# Fitting a minibinder to dihydroneopterin triphosphate diphosphatase

A protein surface that mixes hydrophobic side chains with charges and exposed backbone poses a chemical problem: a binder must cover the greasy patches without stripping water from polar groups that it cannot partner. Here the surface belonged to dihydroneopterin triphosphate diphosphatase from Pseudomonadota, and the binder had 88 residues. All structures and binding effects described were predicted by computation, not measured in a laboratory.

Target sequence: MPELHANTARLHTLFKRPESVLVVVYTVDLDVLLLCRREPAGFWQSVTGSLESGERPGAAARRELLEETGIDAEVTDHSTSRSFPIRSIWRKRYAPGVTDNLEHEFSVQLPQRCSVRLNPSEHAQYCWLPMVEAIARVSSHTNRAALQSILKAEG

Starting binder: VSDDPNSPDGKRRERQAIGRRRARTALAFVVAHDPGKADEVDDLLRRALADPENRAVFMRATELALEVVRRHVERETAARGLSPYDDR

This is the structural model for those sequences.
């Protein structure tokens, strides 16, 4: 039963969901947490990850935050999503005909910087940067758009 | 005057301190990356220190910082040949 259930679950979720979350972690002083991906090198980002089977975006946001940083906190739903094309080298991870990923924007505001417990299989290092420097440092245009949107709302 | 941090006066002082720190950070970034803005930054810093709840000062400081960021991102994209949509 467990072995068959595990195989069935793997087959059922063989394809990646084309729906993900982005969780901007920042402080009241507008310091932003960025994580450096293990692959590719030099790719800096906020918390991100695909939804699991049957998972709602808010649950995914909280789960990814905890898994990637060790932070257990309520997330703010910005009711904003952005679509981006999936690179051709990754499309085999998705069901046939899937070309775009929908990313839901979330954030968490902390009173101050904190230490982070990384998942070393995903990220090699982290840093805290002022918001304006983080906007320059992130590699993803949707990540940058989320940071800019939050900065404007904070002003 | 109450020193209670949870009083209306205490919460106002906290907001002012936060606003001052945010403005200083944004303006320091501008000075470091666009020294031609030094006079405007000096003026904004004085105004922000005098009235840290002045939203117009914080909006202008943010605008200046974002313009610096925009130019930096454009240079990085052009220099590296990266597509802005090729990040996943």
């Amino acid at each position: 039963m467990p072995e068959l259930h595990a195989n069935t679950a793997r087959l059922h979720t063989l394809f990646k969901r084309p729906e993900s979350v982005l969780v901007v972690v920042y402080t009241v002083d507008l310091d932003v947490l960025l994580l450096c991906r293990r692959e590719p090198a030099g790719f800096w980002q906020s918390v991100t990850g695909s939804l699991e089977s049957g998972e709602r975006p808010g649950a995914a946001a909280r789960r990814e935050l905890l898994e990637e940083t060790g932070i257990d906190a309520e997330v703010t739903d910005h009711s904003t999503s952005r679509s981006f094309p999936i690179r051709s080298i990754w499309r085999k991870r998705y069901a046939p005909g899937v070309t775009d990923n929908l990313e839901h924007e979330f954030s968490v505001q902390l009173p101050q910087r904190c230490s982070v417990r990384l998942n070393p299989s995903e990220h090699a290092q982290y840093c805290w940067l002022p918001m304006v420097e983080a906007i320059a440092r992130v590699s993803s245009h949707t990540n940058r758009a989320a940071l800019q949107s939050i900065l404007k709302a904070e002003g | 005057v109450s020193d209670d941090p949870n009083s209306p006066d205490g919460k106002r002082r906290e907001r002012q301190a936060i606003g001052r720190r945010r403005a200083r950070t944004a303006l320091a970034f501008v000075v470091a990356h666009d020294p031609g803005k030094a006079d405007e930054v000096d003026d904004l810093l004085r105004r922000a220190l005098a009235d840290p709840e002045n939203r117009a000062v914080f909006m202008r400081a943010t605008e200046l910082a974002l313009e610096v960021v925009r130019r930096h991102v454009e240079r990085e994209t052009a220099a590296r040949g990266l597509s802005p949509y090729d990040d996943r």

Each design was compared with the parent sequence, meaning the best binder up to that point. Residues belong to the binder unless labelled as the target's.

## 1. L66->I + R88->Q

In helix 3, L66 rested against target L151, while the terminal R88 grazed target T48, F84 and E103. The predicted effect was negative. I66 touched target L151 and K152, and Q88 lay against target F84. These contacts did not explain the decline.

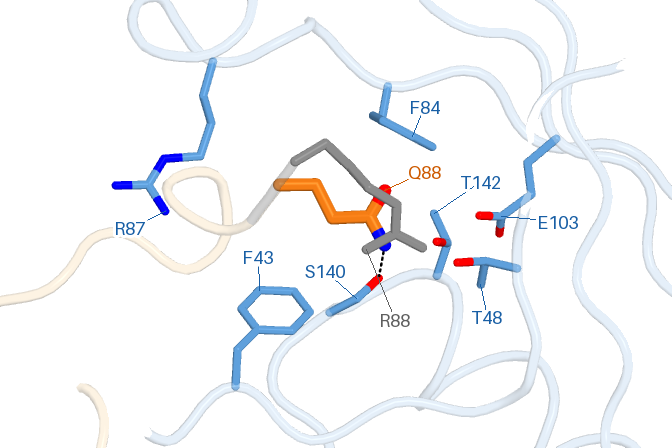
R88->Q near target F84 and E103, with the old side chain gray, the new one orange and target residues blue. Each close-up shows one of several predicted models, with close polar atoms joined by dashes; a bond that most other predictions lack is treated as absent in the text.

## 2. R21->L + R88->E

R21 in helix 1 formed a salt bridge with target D29, and R88 met the target only lightly. This design was predicted to bind worse. L21 still touched target D29 without pairing charges, E88 had no stable contact, and the binder shifted. Either mutation could have been responsible.

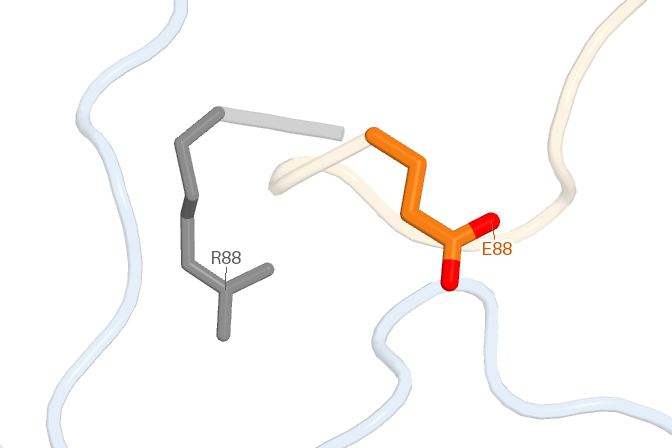
R88->E, with the old binder superimposed on the new pose.

## 3. R55->E

R55 in helix 3 hydrogen-bonded to the backbone of target G155. Reversing its charge was predicted to be damaging. E55 found no lasting partner, and V69 lost contact with target A136. A carboxylate may have been unwelcome near the target's acidic end, which included E154.

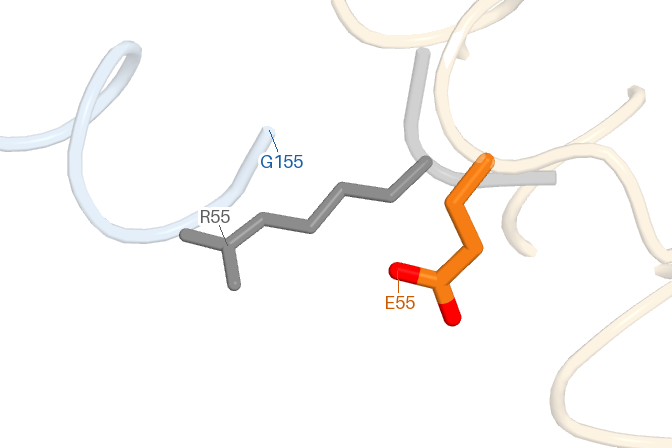
R55->E beside target G155.

## 4. F58->N

F58, also in helix 3, had no consistent contact with the target. The variant was expected to be a stronger binder and became the parent sequence. N58 only brushed target G155, L66 gained contact with target K152, and the R55 hydrogen bond disappeared, suggesting that this bond was dispensable. Removing the bulky ring may have let the helix settle differently.

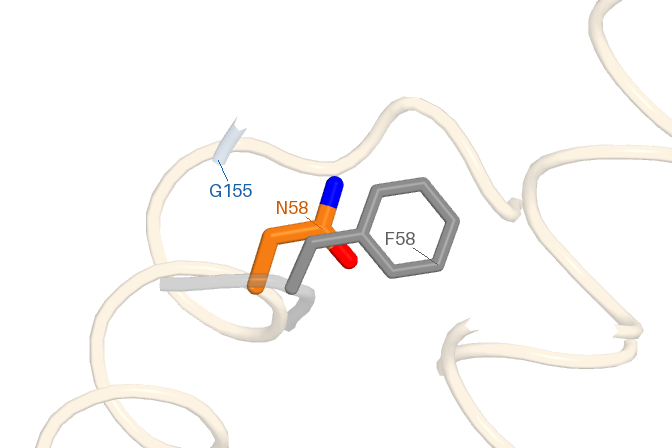
F58->N beside target G155.

## 5. M59->R + R70->T

Neither of these helix 3 residues steadily touched the target in the parent sequence. Together the mutations were predicted to be advantageous, and both were kept. The binder shifted, T70 hydrogen-bonded to target Q148, and R59 grazed target G155. T62 also reached target G155, and D87 met target S140. A short hydroxyl side chain plausibly suited the glutamine amide, although neither mutation was tested alone.

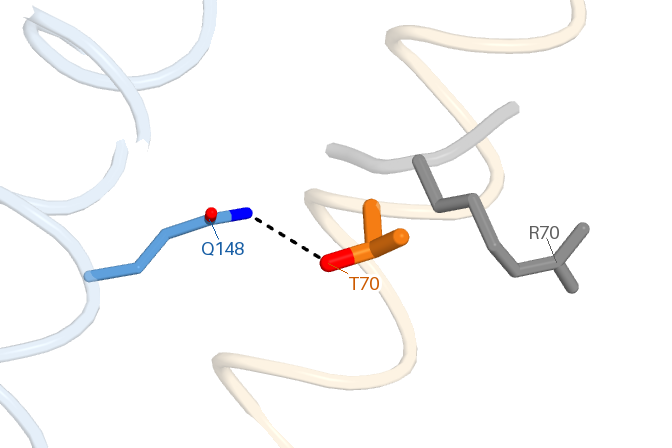
R70->T with target Q148.

## 6. R22->I + N58->Q

R22 in helix 1 hydrogen-bonded to the backbone of target V28, lay against target D29 and L30, and formed a salt bridge with target E154. N58 skimmed target G155. A weaker binder was predicted. I22 retained the packing but neither polar interaction, while Q58 remained peripheral. Losing arginine's link between two target segments was the likelier cause.

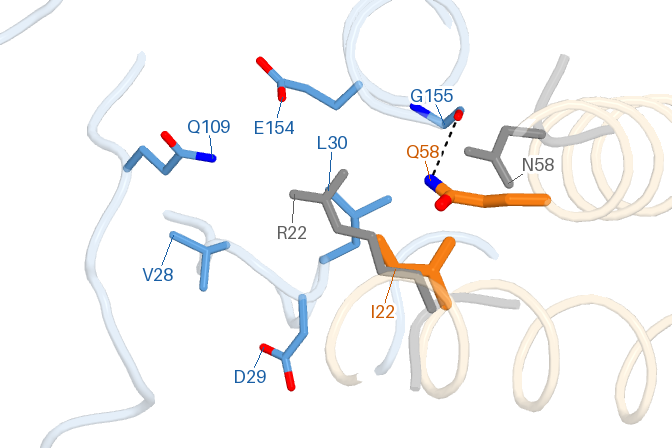
R22->I + N58->Q with target V28, D29, L30, E154 and G155.

## 7. R21->H + R22->L

These neighbouring arginines paired with target D29 and E154, respectively. The predicted effect was strongly negative. H21 hydrogen-bonded to target D31, but L22 touched only target L30. Both salt bridges were gone, as was the bond from T70 to target Q148. Largely neutral side chains probably matched this acidic patch poorly.

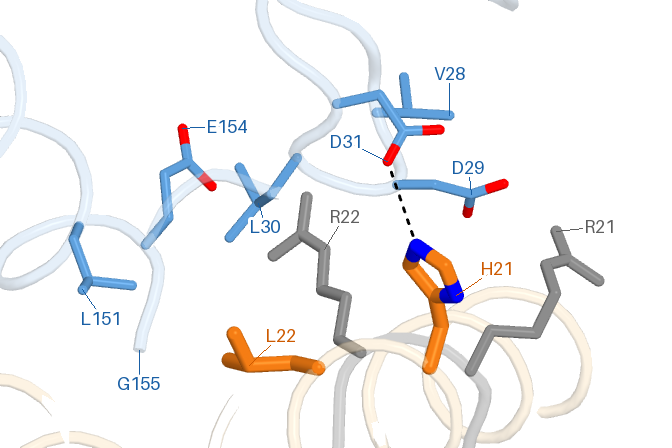
R21->H + R22->L among target D29, L30, D31 and E154.

## 8. R21->A + D86->L

R21 paired with target D29, while D86 in the tail loop lightly touched target R87 and S139. The mutations were predicted to be tolerated, with no clear gain, and were not kept. A21 and L86 made only glancing contacts. The R21 salt bridge thus appeared expendable, pointing to R22 as the more important arginine.

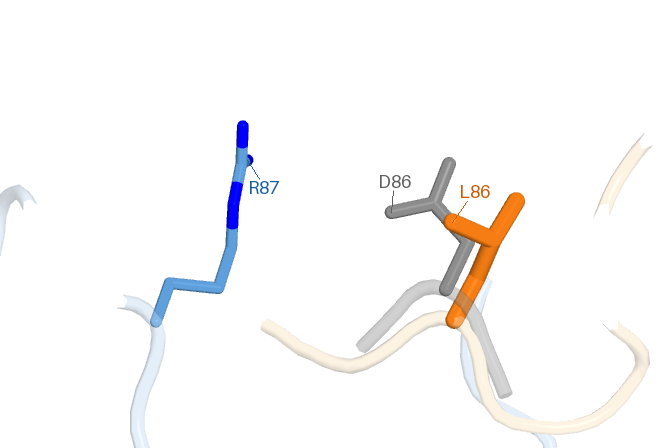
D86->L near target R87.

## 9. V41->A + T77->A

V41 in helix 2 and T77 in helix 3 both lacked stable target contacts. This design was predicted to bind better and became the parent sequence. Neither alanine engaged the target, but the backbone of Y85 gained a hydrogen bond to target H141, and R88 formed a backbone-to-backbone bond with target S139. Alanine favors helices, so the benefit may have come indirectly through the binder's shape.

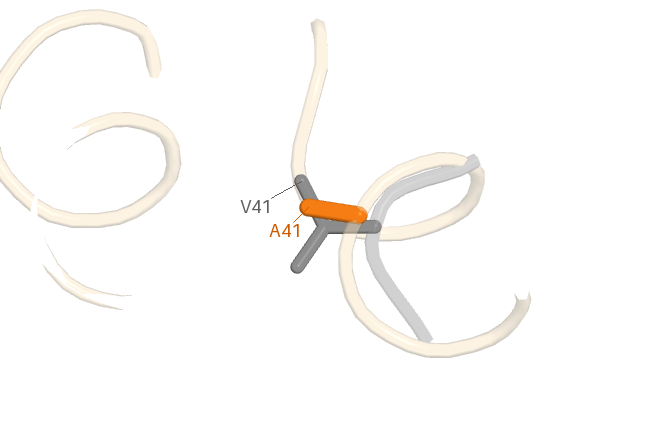
V41->A, with no target residue close enough to draw.

## 10. N58->L + V69->W

N58 sat at the edge of target G155, and V69 in helix 3 nestled against target I135. The pair was predicted to be severely damaging. L58 stayed marginal, whereas W69 lay on target V132 and E133 instead. T25 lost target P130, and L66 lost target Q148 and K152. The large indole probably disturbed the fit of both helices.

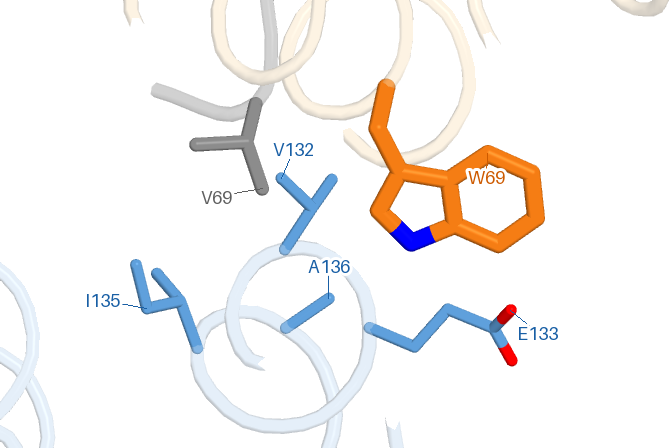
V69->W with target V132, E133, I135 and A136.

## 11. R88->S

R88 lay against target S139, and their backbones shared a hydrogen bond. Predicted binding was essentially unchanged, so the parent sequence stayed. S88 merely brushed target R87, and binder D87 exchanged contacts at target S140 and H141 for one at target R87. The tail apparently had more than one acceptable arrangement.

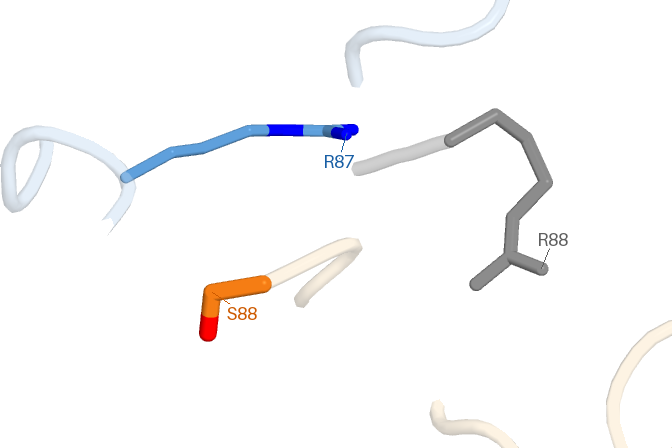
R88->S near target R87, with the old binder overlaid on the new pose.

## 12. V73->R + D87->N

V73 in helix 3 contacted target A136 and R144, while D87 touched target S140 and hydrogen-bonded to target H141. The variant was expected to be a much weaker binder. It could not be placed reliably on the target, so its contacts were unknown. A long, positive side chain beside target R144 was a plausible cause, as was losing the aspartate's charge.

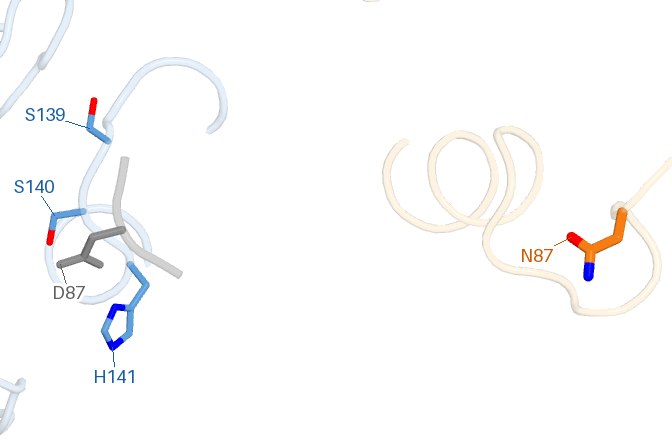
D87->N near target S139, S140 and H141, with the variant overlaid on the earlier pose.

## 13. D86->N

D86 made only slight contact with target S139. The predicted effect was neutral, and the mutation was not retained. N86 touched the same residue just as lightly. R88 lost its contacts with target S139, again suggesting that they contributed little.

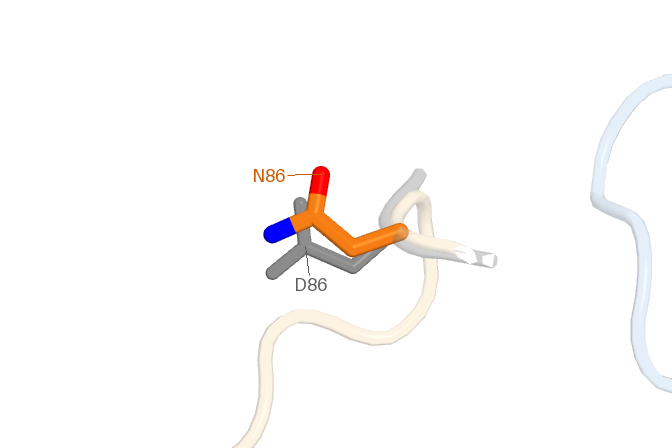
D86->N, with no target residue within drawing range.

## 14. T62->D

T62 in helix 3 sat against target L151 and G155. This single mutation was predicted to be highly damaging. D62 still touched target L151, but R22 traded its bond to the backbone of target V28 for one to that of target E154, and the tail lost hydrogen bonds. Holding a carboxylate against leucine, near an acidic residue, was probably costly.

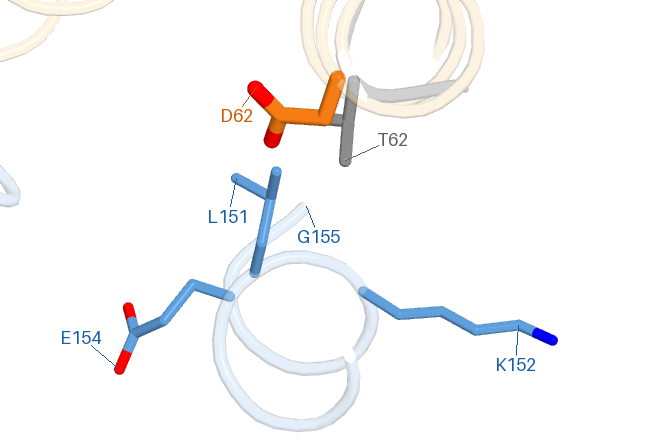
T62->D with target L151, K152, E154 and G155.

## 15. I18->F + R59->H

I18 in helix 1 rested on target V28, and R59 grazed target G155. This design was predicted to bind far worse. The binder shifted, F18 met target L30, and H59 had no steady partner. R22 lost its interactions with target V28, D29 and E154. The larger ring may have displaced this arginine one helical turn away, though H59 could also have contributed.

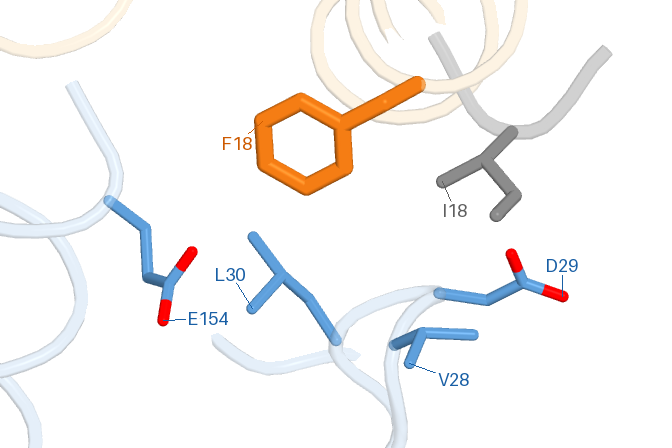
I18->F with target V28, D29, L30 and E154.

## 16. F29->K + R88->M

F29 in helix 1 covered target V132 and E133, while R88 bonded to target S139. A large negative effect was predicted. K29 touched the same residues as F29 and even formed a salt bridge with target E133, and M88 moved onto target F43 and R87. An ion pair may have been poor compensation for hydrophobic cover over the valine, but the relocated tail could not be ruled out.

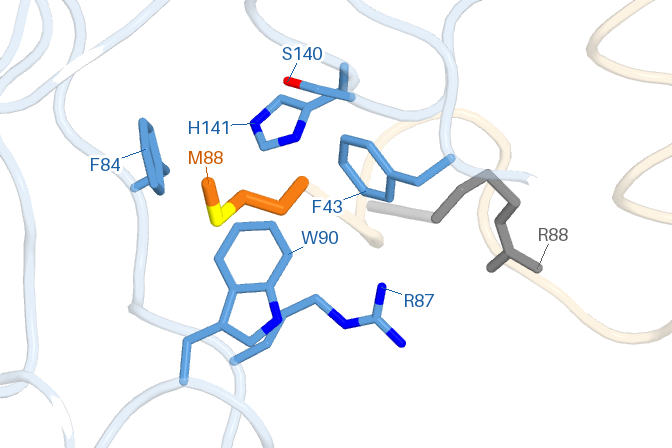
R88->M near target F43, F84 and R87, with the old binder superimposed on the new pose.

## 17. F29->Y

The ring of F29 lay across target V132 and E133. Adding a hydroxyl was predicted to be tolerated without benefit, and the parent sequence was retained. Y29 kept the same contacts, consistent with either aromatic ring serving here.

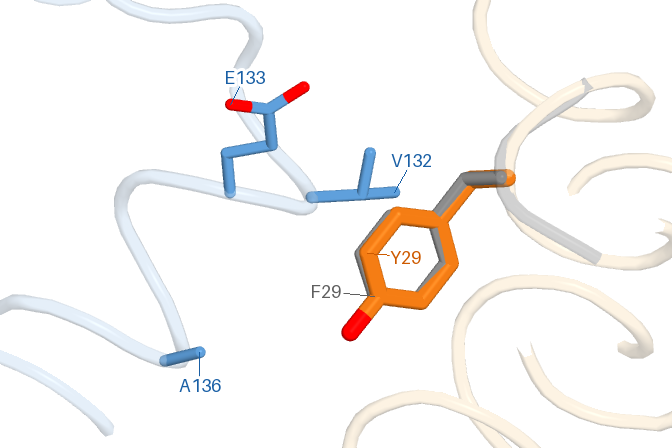
F29->Y with target V132, E133 and A136.

## What the target favors

The best sequence was design 9, carrying V41->A + F58->N + M59->R + R70->T + T77->A. It was predicted to bind far better than the starting binder, with a confidently modelled interface.

Final binder: VSDDPNSPDGKRRERQAIGRRRARTALAFVVAHDPGKADEADDLLRRALADPENRAVNRRATELALEVVTRHVEREAAARGLSPYDDR

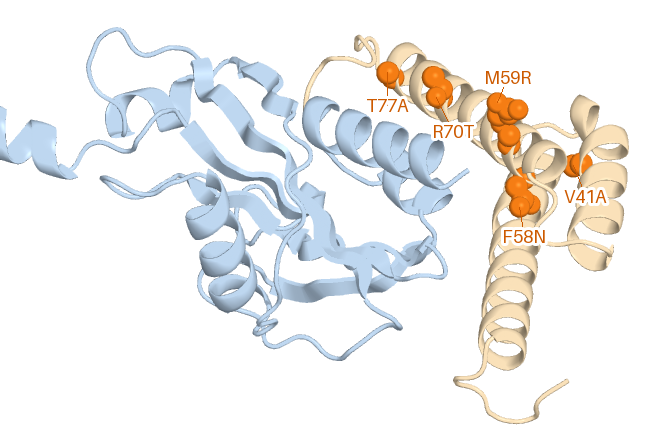
The final complex, with the target pale blue, the binder pale orange and side chains that differ from the start as orange spheres.

On helix 1, the predictions favor arginine at position 22, linking the backbone of target V28 to target E154. They also favor an aliphatic residue at 18 against target V28 and an aromatic ring at 29 over target V132. On helix 3, they favor modestly sized, uncharged side chains: T62 and L66 against target L151, V69 against target I135, V73 beside target A136 and R144, and T70 as a hydrogen-bond partner for target Q148. In the tail, D87 bonded to target H141, while positions 86 and 88, like 21 in helix 1, accepted some substitutions.

The predictions argue most directly against acidic residues at 55 and 62, each tested alone. Paired mutations further suggest avoiding bulky rings at 18 and 69, positive charges at 29 and 73, and hydrophobic replacements for R22.